The target is a class I SAM-dependent methyltransferase from Microbacteriaceae, with the sequence: MIDAGCGPGHWTDLLTRQGLTARGIDQVPEFIAHARDTFPAADFATGSLESLPADTGSVGGILSWYSLIHYEPNALQVPLREFGRVIRPGGALLVGFFEGPVVERFAHAVTPAYRWPVEAIGAELGRAGFDVVESHVRRAENQRPQAAVSARRRTAR

The starting binder is a nanobody, numbered sequentially along its chain: QVQLQESGGGSVQPGGSLTLSCAASGYTDGYYEVGWFRQAPGKENEGVAAILRDVDYATYADSVKGRFTISRDNAKDTVYLRMNSLKPEDTAIYYCASFVPNLRTGLIDEYWGQGTQVTVSS

Predicted starting complex, target first:
Amino acid sequence: MIDAGCGPGHWTDLLTRQGLTARGIDQVPEFIAHARDTFPAADFATGSLESLPADTGSVGGILSWYSLIHYEPNALQVPLREFGRVIRPGGALLVGFFEGPVVERFAHAVTPAYRWPVEAIGAELGRAGFDVVESHVRRAENQRPQAAVSARRRTAR
Amino acid sequence: QVQLQESGGGSVQPGGSLTLSCAASGYTDGYYEVGWFRQAPGKENEGVAAILRDVDYATYADSVKGRFTISRDNAKDTVYLRMNSLKPEDTAIYYCASFVPNLRTGLIDEYWGQGTQVTVSS
């Protein structure tokens, strides 16, 4: 399992402590250096979400937890197709993201971030060879709307 | 529970300097990012600079690179934004914000200060 865009490594650590074989990947070397120092029992590597350091069909799943939010909408297929390459047929993809009624830019960090309708993320996943299994939207009064989509890599093609 | 308080805003002439402070309280522990955002009248809120508490990694908007420096003093739980070579375009309300992943819920909690005015005028 890959934690794609793991940041300082907290989710990779959680998965590892729960007994999963997990590897955290992030393009920011400072995050990986910190993650290795903080969580020495977990596995981390520097890498790009657009060219993951993994063989085709070699992993059972990918966690992408708020790691796609800075992609321009017209560039989102690049990492999604790489996820489809690396995940074996029938394998799992879980995506966490900011939800909204339309695809639009918003201020979340220094780099612009995008919020997405669940259906729009689902369409992008479909174009990348995934079938959506389940989606959840969570709204709370003092939090921005957030969503998760779980999907499976198609087995036939 | 997390509270952020900005200070250091004010009026300055073009080419001048100001340093903003963001005092943070109520953190329990863990990784979090503290960032400066600004909103000028009639414009969208925009990110200016951000720094992680425990990782030596800072980011800057293109419009402020080379003029602004973000830093932290973890002993004081304070983040600073040193603003040099100020321009009229930098006039805005500056907000300190923090984004904290909640590992129990999987959601990102967000906290904002009340803002401090920076005015750059001749």

All structures and effects on binding described here are computed, not measured.

The first step makes two mutations in the binder's CDR2, V55→A and Y57→F. V55 rests against the target's helical E30, F31 and H34, and Y57 against its V28, E30 and F31. The pair is predicted to be strongly deleterious, and the starting design remains the running best. A55 reaches only H34, and F57 loses V28. Both mutations trim a side chain, so poorer coverage of this patch is the likely cause.

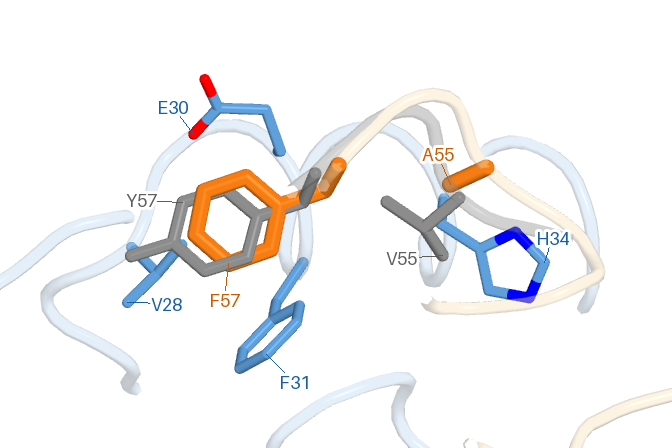
V55→A and Y57→F beside target V28, E30, F31 and H34, with old side chains in gray, new ones in orange and target residues in blue. Throughout, dashed lines are the polar contacts of just the one model drawn; a bond that most other predictions lack is treated as absent in the text.

The second step combines Y31→F in CDR1, where the tyrosine lies against target P8 and H10, with Y57→P at the V28, E30 and F31 patch. By the score, the variant is inferior. F31 of the binder keeps H10 alone, P57 keeps E30 alone, and binder D109 loses its hydrogen bond to target Q143. The missing hydroxyl and the missing aromatic ring may each contribute.

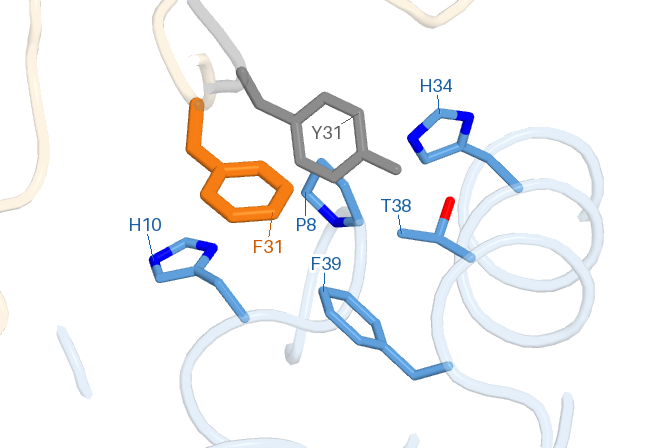
Y31→F with target P8, H10, H34, T38 and F39.

Next come L52→M and D54→E in CDR2, where the leucine touches target F31 and the aspartate forms a backbone hydrogen bond with target H34. This combination is predicted to be beneficial and becomes the running best. E54 preserves the bond, while M52 touches target P8 as well as F31. The longer, flexible methionine may fit this nonpolar surface better, although the two mutations are not separated here.

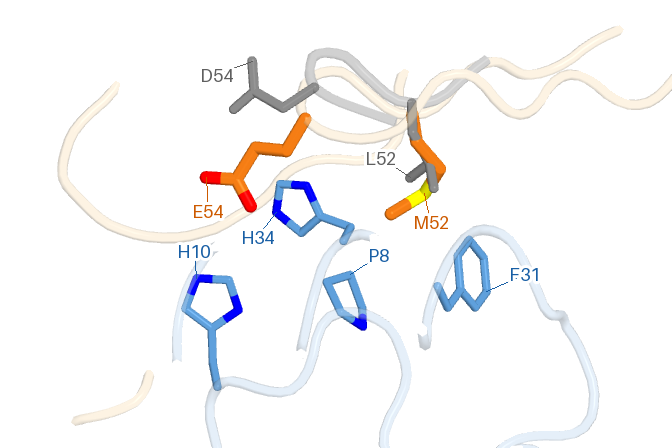
L52→M and D54→E with target P8, H10, F31 and H34.

Step four pairs R53→S, at a CDR2 position with no lasting target contact, with F99→I in CDR3, where the ring meets target H108. The predicted effect is neutral, and neither mutation is kept. I99 still meets H108 and S53 stays unengaged. Binder E54 gains a hydrogen bond to target H10 and packing against H34, evidently without net benefit.

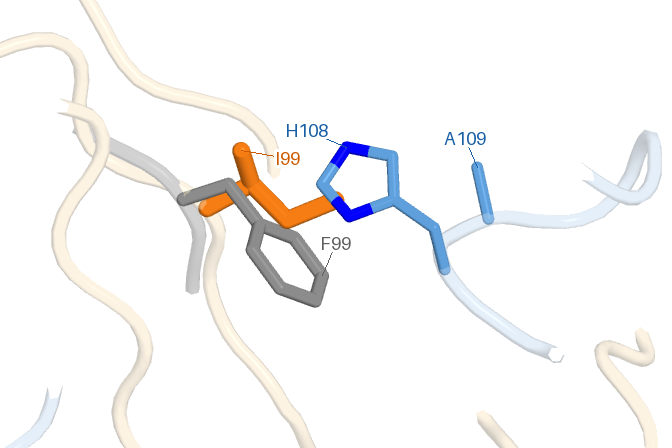
F99→I with target H108 and A109.

In step five, Y57→W enlarges the ring lying on target V28, E30 and F31, and D109→T replaces the CDR3 hydrogen-bond partner of target Q143. The result is inferior to the running best by the score. T109 retains that bond and adds contact with target N142, but W57 misses V28. Binder M52 also leaves target F31, and E54 loses its bond to H34, suggesting that the bulky indole unsettles the rest of CDR2.

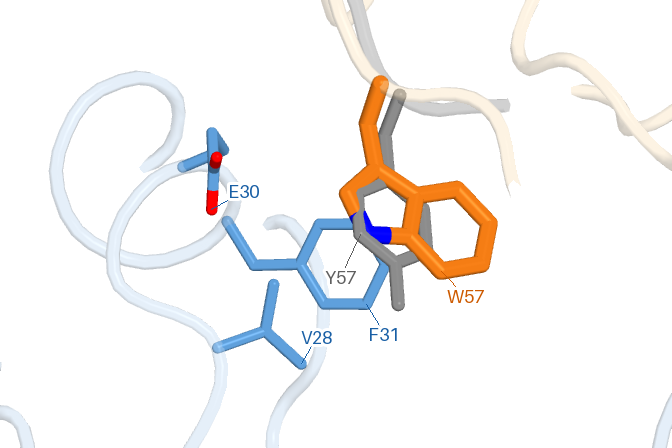
Y57→W with target V28, E30 and F31.

The sixth step applies E54→D, at the backbone bond to target H34, and F99→Y, against target H108. Together they are predicted to be neutral, so the running best is unchanged. Both interactions persist. A backbone bond need not depend on side-chain length, and the tolerance of aspartate hints that M52 supplied most of the earlier gain.

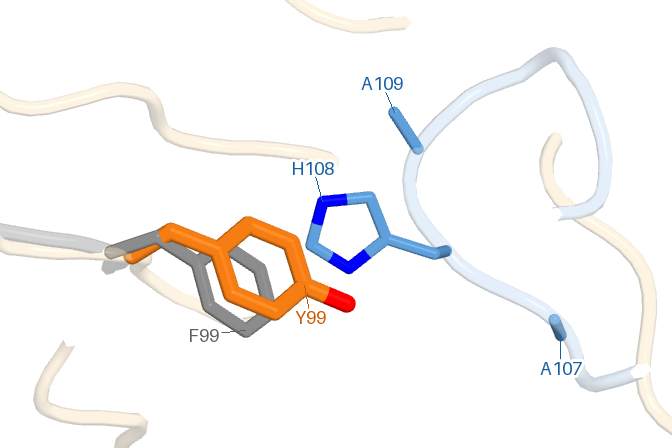
F99→Y with target A107, H108 and A109.

Step seven introduces A50→Y in CDR2 and G106→L in CDR3. The alanine only grazes target V110, and the glycine makes a backbone hydrogen bond with target W65. The score places this variant far below the running best. Y50 gains packing on target A109 and V110, L106 adds W11 and L94 while keeping its bond, and binder E110 bonds to the backbone of target R144. However, binder L103, I108 and D109 lose target H10, F98 and Q143, respectively. The added bulk probably displaces CDR3 from its established contacts.

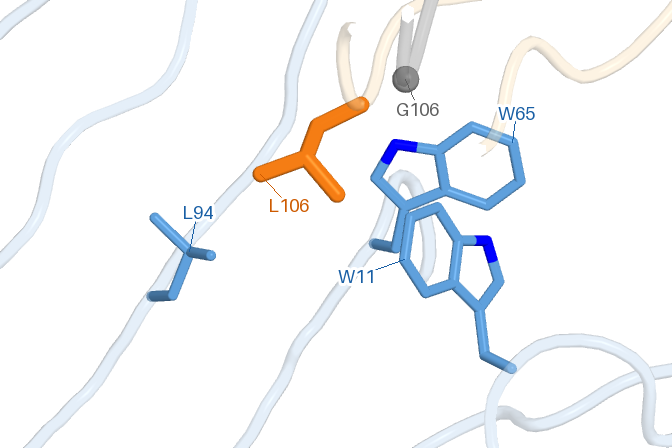
G106→L with target W11, W65 and L94.

E54→D returns in step eight, alongside T105→S in CDR3; the old residues form backbone hydrogen bonds with target H34 and R138, respectively. The prediction is again neutral, and the running best stands. Both bonds survive, as is reasonable when conservative mutations leave the main chain available.

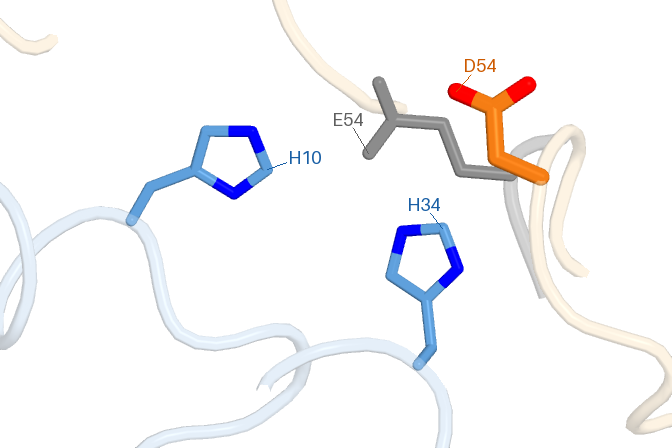
E54→D with target H10 and H34.

The ninth step tests E33→V, at a CDR1 position without a persistent target partner, and A50→S, at the fringe of target V110. These mutations are predicted to be deleterious. V33 remains unengaged and S50 remains marginal, so the contacts do not explain the decline.

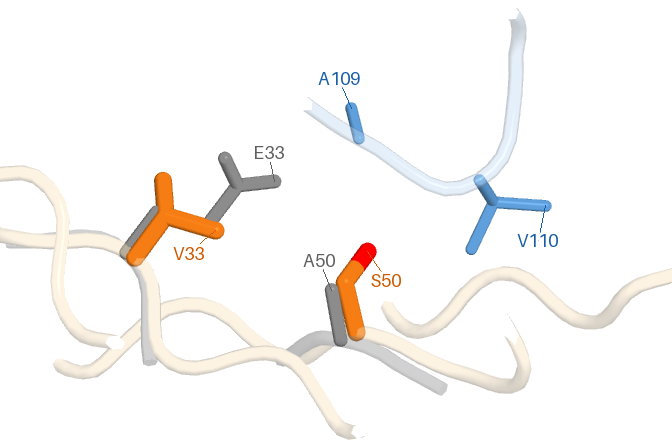
E33→V and A50→S with target A109 and V110.

Step ten joins V55→N to L103→I. In the running best, V55 sits among target P8, E30, F31 and H34, while L103 in CDR3 lies on the helical H10 and W11. The variant is markedly inferior by the score. N55 merely brushes E30, and I103 loses W11. Binder Y31 and E54 now press on target H34, but E54 loses its backbone bond there. A polar amide probably suits the valine's site poorly, and isoleucine's different branching may compound the loss.

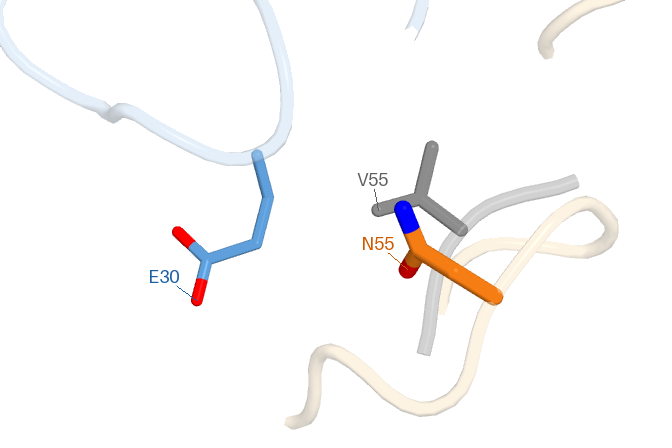
V55→N near target E30, with the old binder superimposed on the new pose.

In step eleven, A50→G and Y57→G remove the methyl group near target V110 and the ring covering target V28, E30 and F31. A strongly deleterious effect is predicted. G50 stays peripheral, whereas G57 holds no stable contact; binder M52 also loses target F31, and V55 loses P8. The tyrosine may thus brace its CDR2 neighbors, and two glycines may leave the region too flexible.

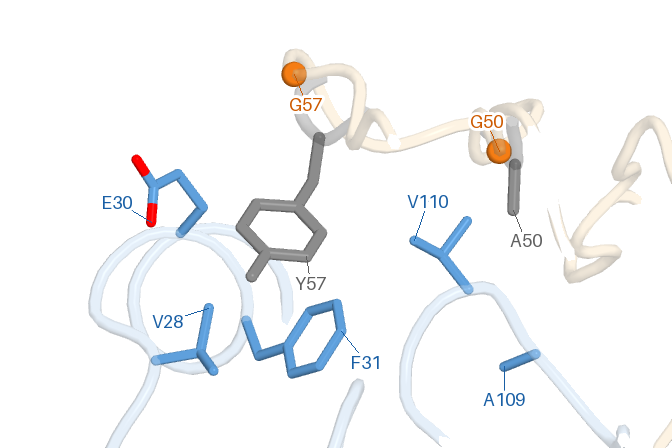
A50→G and Y57→G with target V28, E30, F31, A109 and V110.

The twelfth step makes Y31→W, against target P8 and H10, and E110→L in CDR3, where the glutamate packs against target R144 and forms a salt bridge with it. This design is inferior by the score. W31 keeps the tyrosine's partners, and L110 still touches R144 while adding a backbone bond to target Q143. The salt bridge is gone, however, as are the contacts of binder I108 with target F98 and of D109 with Q143. Losing the charge pair plausibly loosens this end of CDR3.

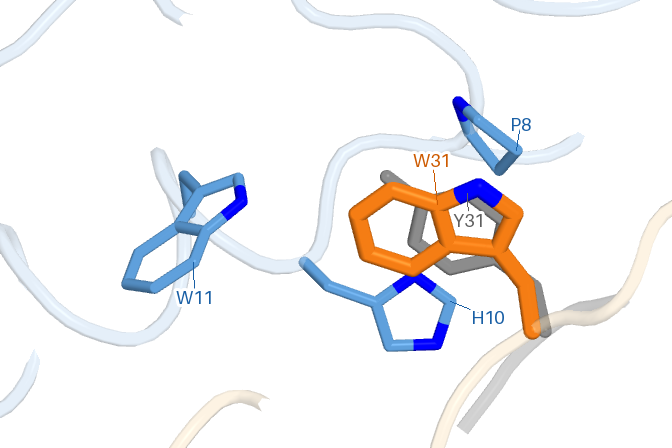
Y31→W with target P8, H10 and W11.

Step thirteen changes two residues that make backbone hydrogen bonds: E54→S, at target H34, and G106→D, at target W65. The pair is predicted to be deleterious. Both bonds remain and D106 even packs against W65, so no lost contact accounts for the result. Given the earlier leucine variant, position 106 may accommodate side chains poorly, though S54 could share responsibility.

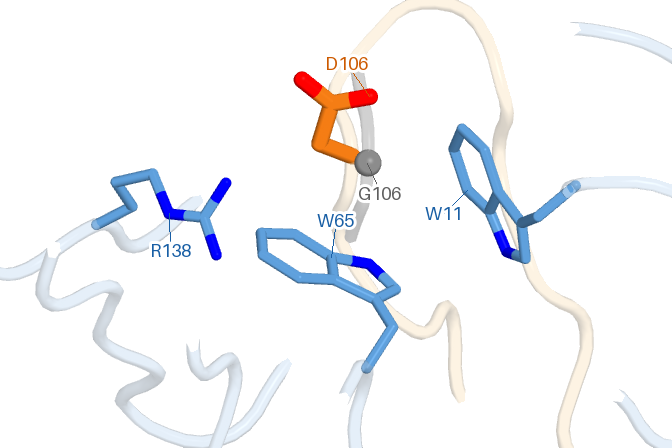
G106→D with target W11, W65 and R138.

Step fourteen revisits F99→I, at target H108, this time with P101→H, at a CDR3 position with no regular target contact. The variant is superior by the score, and both mutations enter the running best. I99 now covers target A109 as well as H108, and binder E110 gains a hydrogen bond to H108, while H101 finds no steady partner. Because I99 was neutral alongside S53, the gain may depend on replacing the rigid proline and letting CDR3 settle differently.

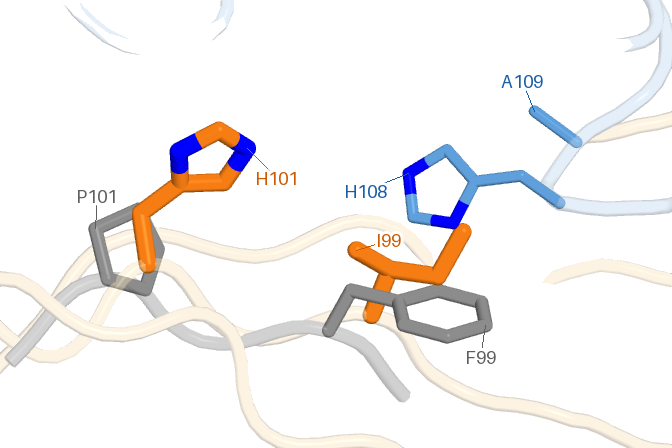
F99→I and P101→H with target H108 and A109.

The fifteenth step combines E33→Q, now at the edge of target A109, with Y57→E, over target V28, E30 and F31. It proves far inferior to the new running best by the score. Q33 stays marginal, but E57 gives up the ring's packing and brings a negative charge close to target E30. Binder V55 loses target P8, though E54 gains packing on H34. Repulsion together with lost coverage is the likeliest explanation.

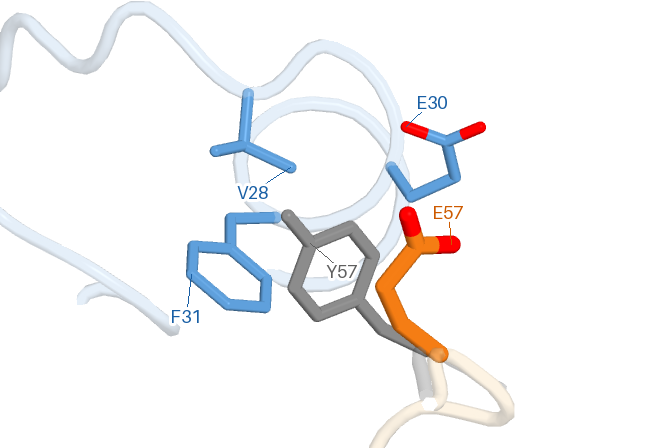
Y57→E with target V28, E30 and F31.

In step sixteen, A50→P alters the residue skirting target V110, and I99→L the one lying on target H108 and A109. The combination is predicted to be highly deleterious. P50 packs against V110 and binder M52 reaches target P8, but L99 scarcely meets H108, and binder E110 loses its bond to that histidine. Leucine may fit less well than isoleucine, and proline may distort the base of CDR2.

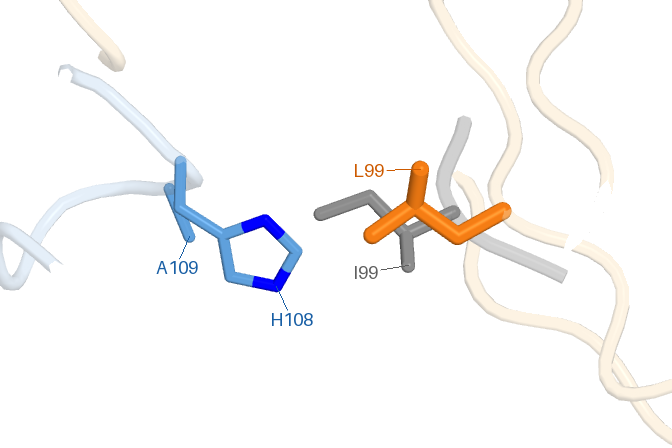
I99→L with target H108 and A109.

Step seventeen brings together Y57→E, at target V28, E30 and F31, and I99→L, at target H108 and A109. By the score, this design too is greatly inferior. E57 retains packing on F31 but again approaches the like-charged E30, L99 holds only H108, and binder V55 loses target P8. The recurring repulsion and the loss of A109 may both matter.

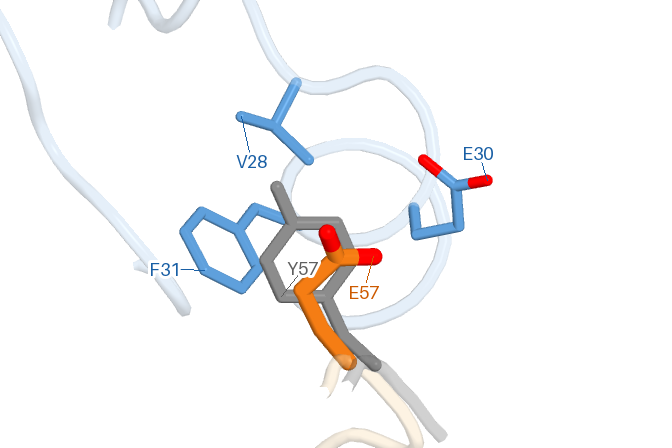
Y57→E beside target V28, E30 and F31.

The eighteenth step applies Y31→K, against target P8 and H10, and D109→P, at the hydrogen bond to target Q143. The predicted effect is severely deleterious. K31 keeps the tyrosine's partners, but P109 only skims target Q143 and Q146, and binder I99 loses target A109. New contacts from binder M52 to target P8 and from E54 to H10 do not compensate. Proline cannot reproduce the aspartate's hydrogen bond and may also bend CDR3 unfavorably.

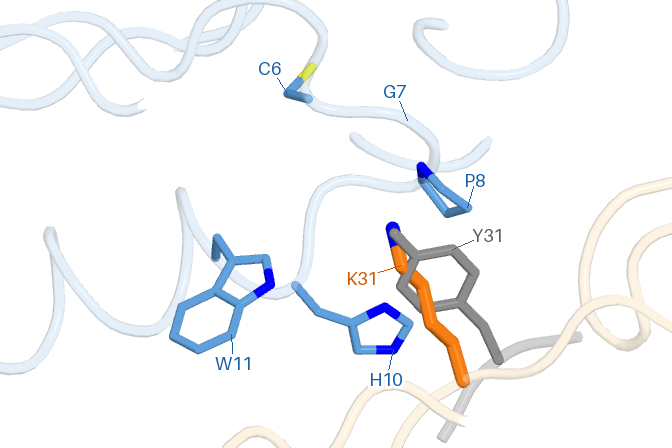
Y31→K with target C6, G7, P8, H10 and W11.

The best design overall is that of step fourteen, carrying L52→M, D54→E, F99→I and P101→H. It is far superior to the starting design by the score, and its interface is modelled with confidence. Its sequence is: QVQLQESGGGSVQPGGSLTLSCAASGYTDGYYEVGWFRQAPGKENEGVAAIMREVDYATYADSVKGRFTISRDNAKDTVYLRMNSLKPEDTAIYYCASIVHNLRTGLIDEYWGQGTQVTVSS

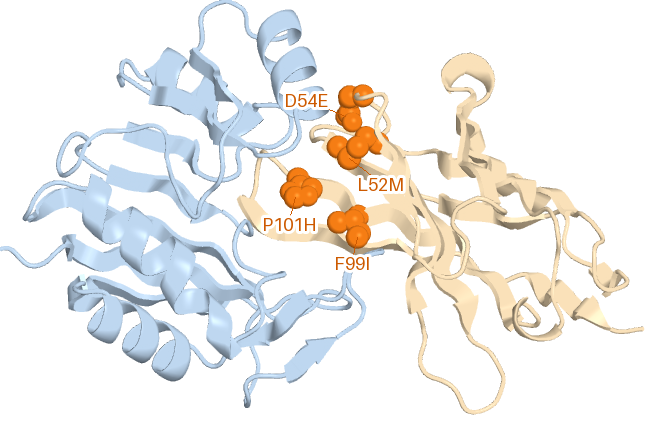
The final complex, with the target in pale blue, the binder in pale orange and side chains differing from the start as orange spheres.

Since every step changed two residues, preferences at single positions remain inferences. At the target's V28, E30, F31 and H34 patch, the predictions favor close hydrophobic and aromatic coverage by binder M52, V55 and Y57. No replacement of Y57 keeps contact with V28, and an acid there faces E30. Position 54 contributes a backbone bond and accepts either aspartate or glutamate. Around target P8, H10 and W11, binder Y31 and L103 remain the preferred residues.

On the target's H108 to V110 loop, the predictions favor the branched I99, accompanied by H101, with binder F37 and T59 supplying further packing and a small alanine kept at position 50. Further along CDR3, they favor glycine at 106 beside target W65, hydrophobic L107 on target R138 and Q146, and I108 on target Y66 and F98. They also favor a hydrogen-bonding residue at 109 for target Q143 and an acidic one at 110 for target R144. The changes to avoid are shrinking or polarizing V55, replacing Y57, adding bulk at 50 or 106, placing proline at 50 or 109, and giving up the salt bridge, even where such changes create new contacts.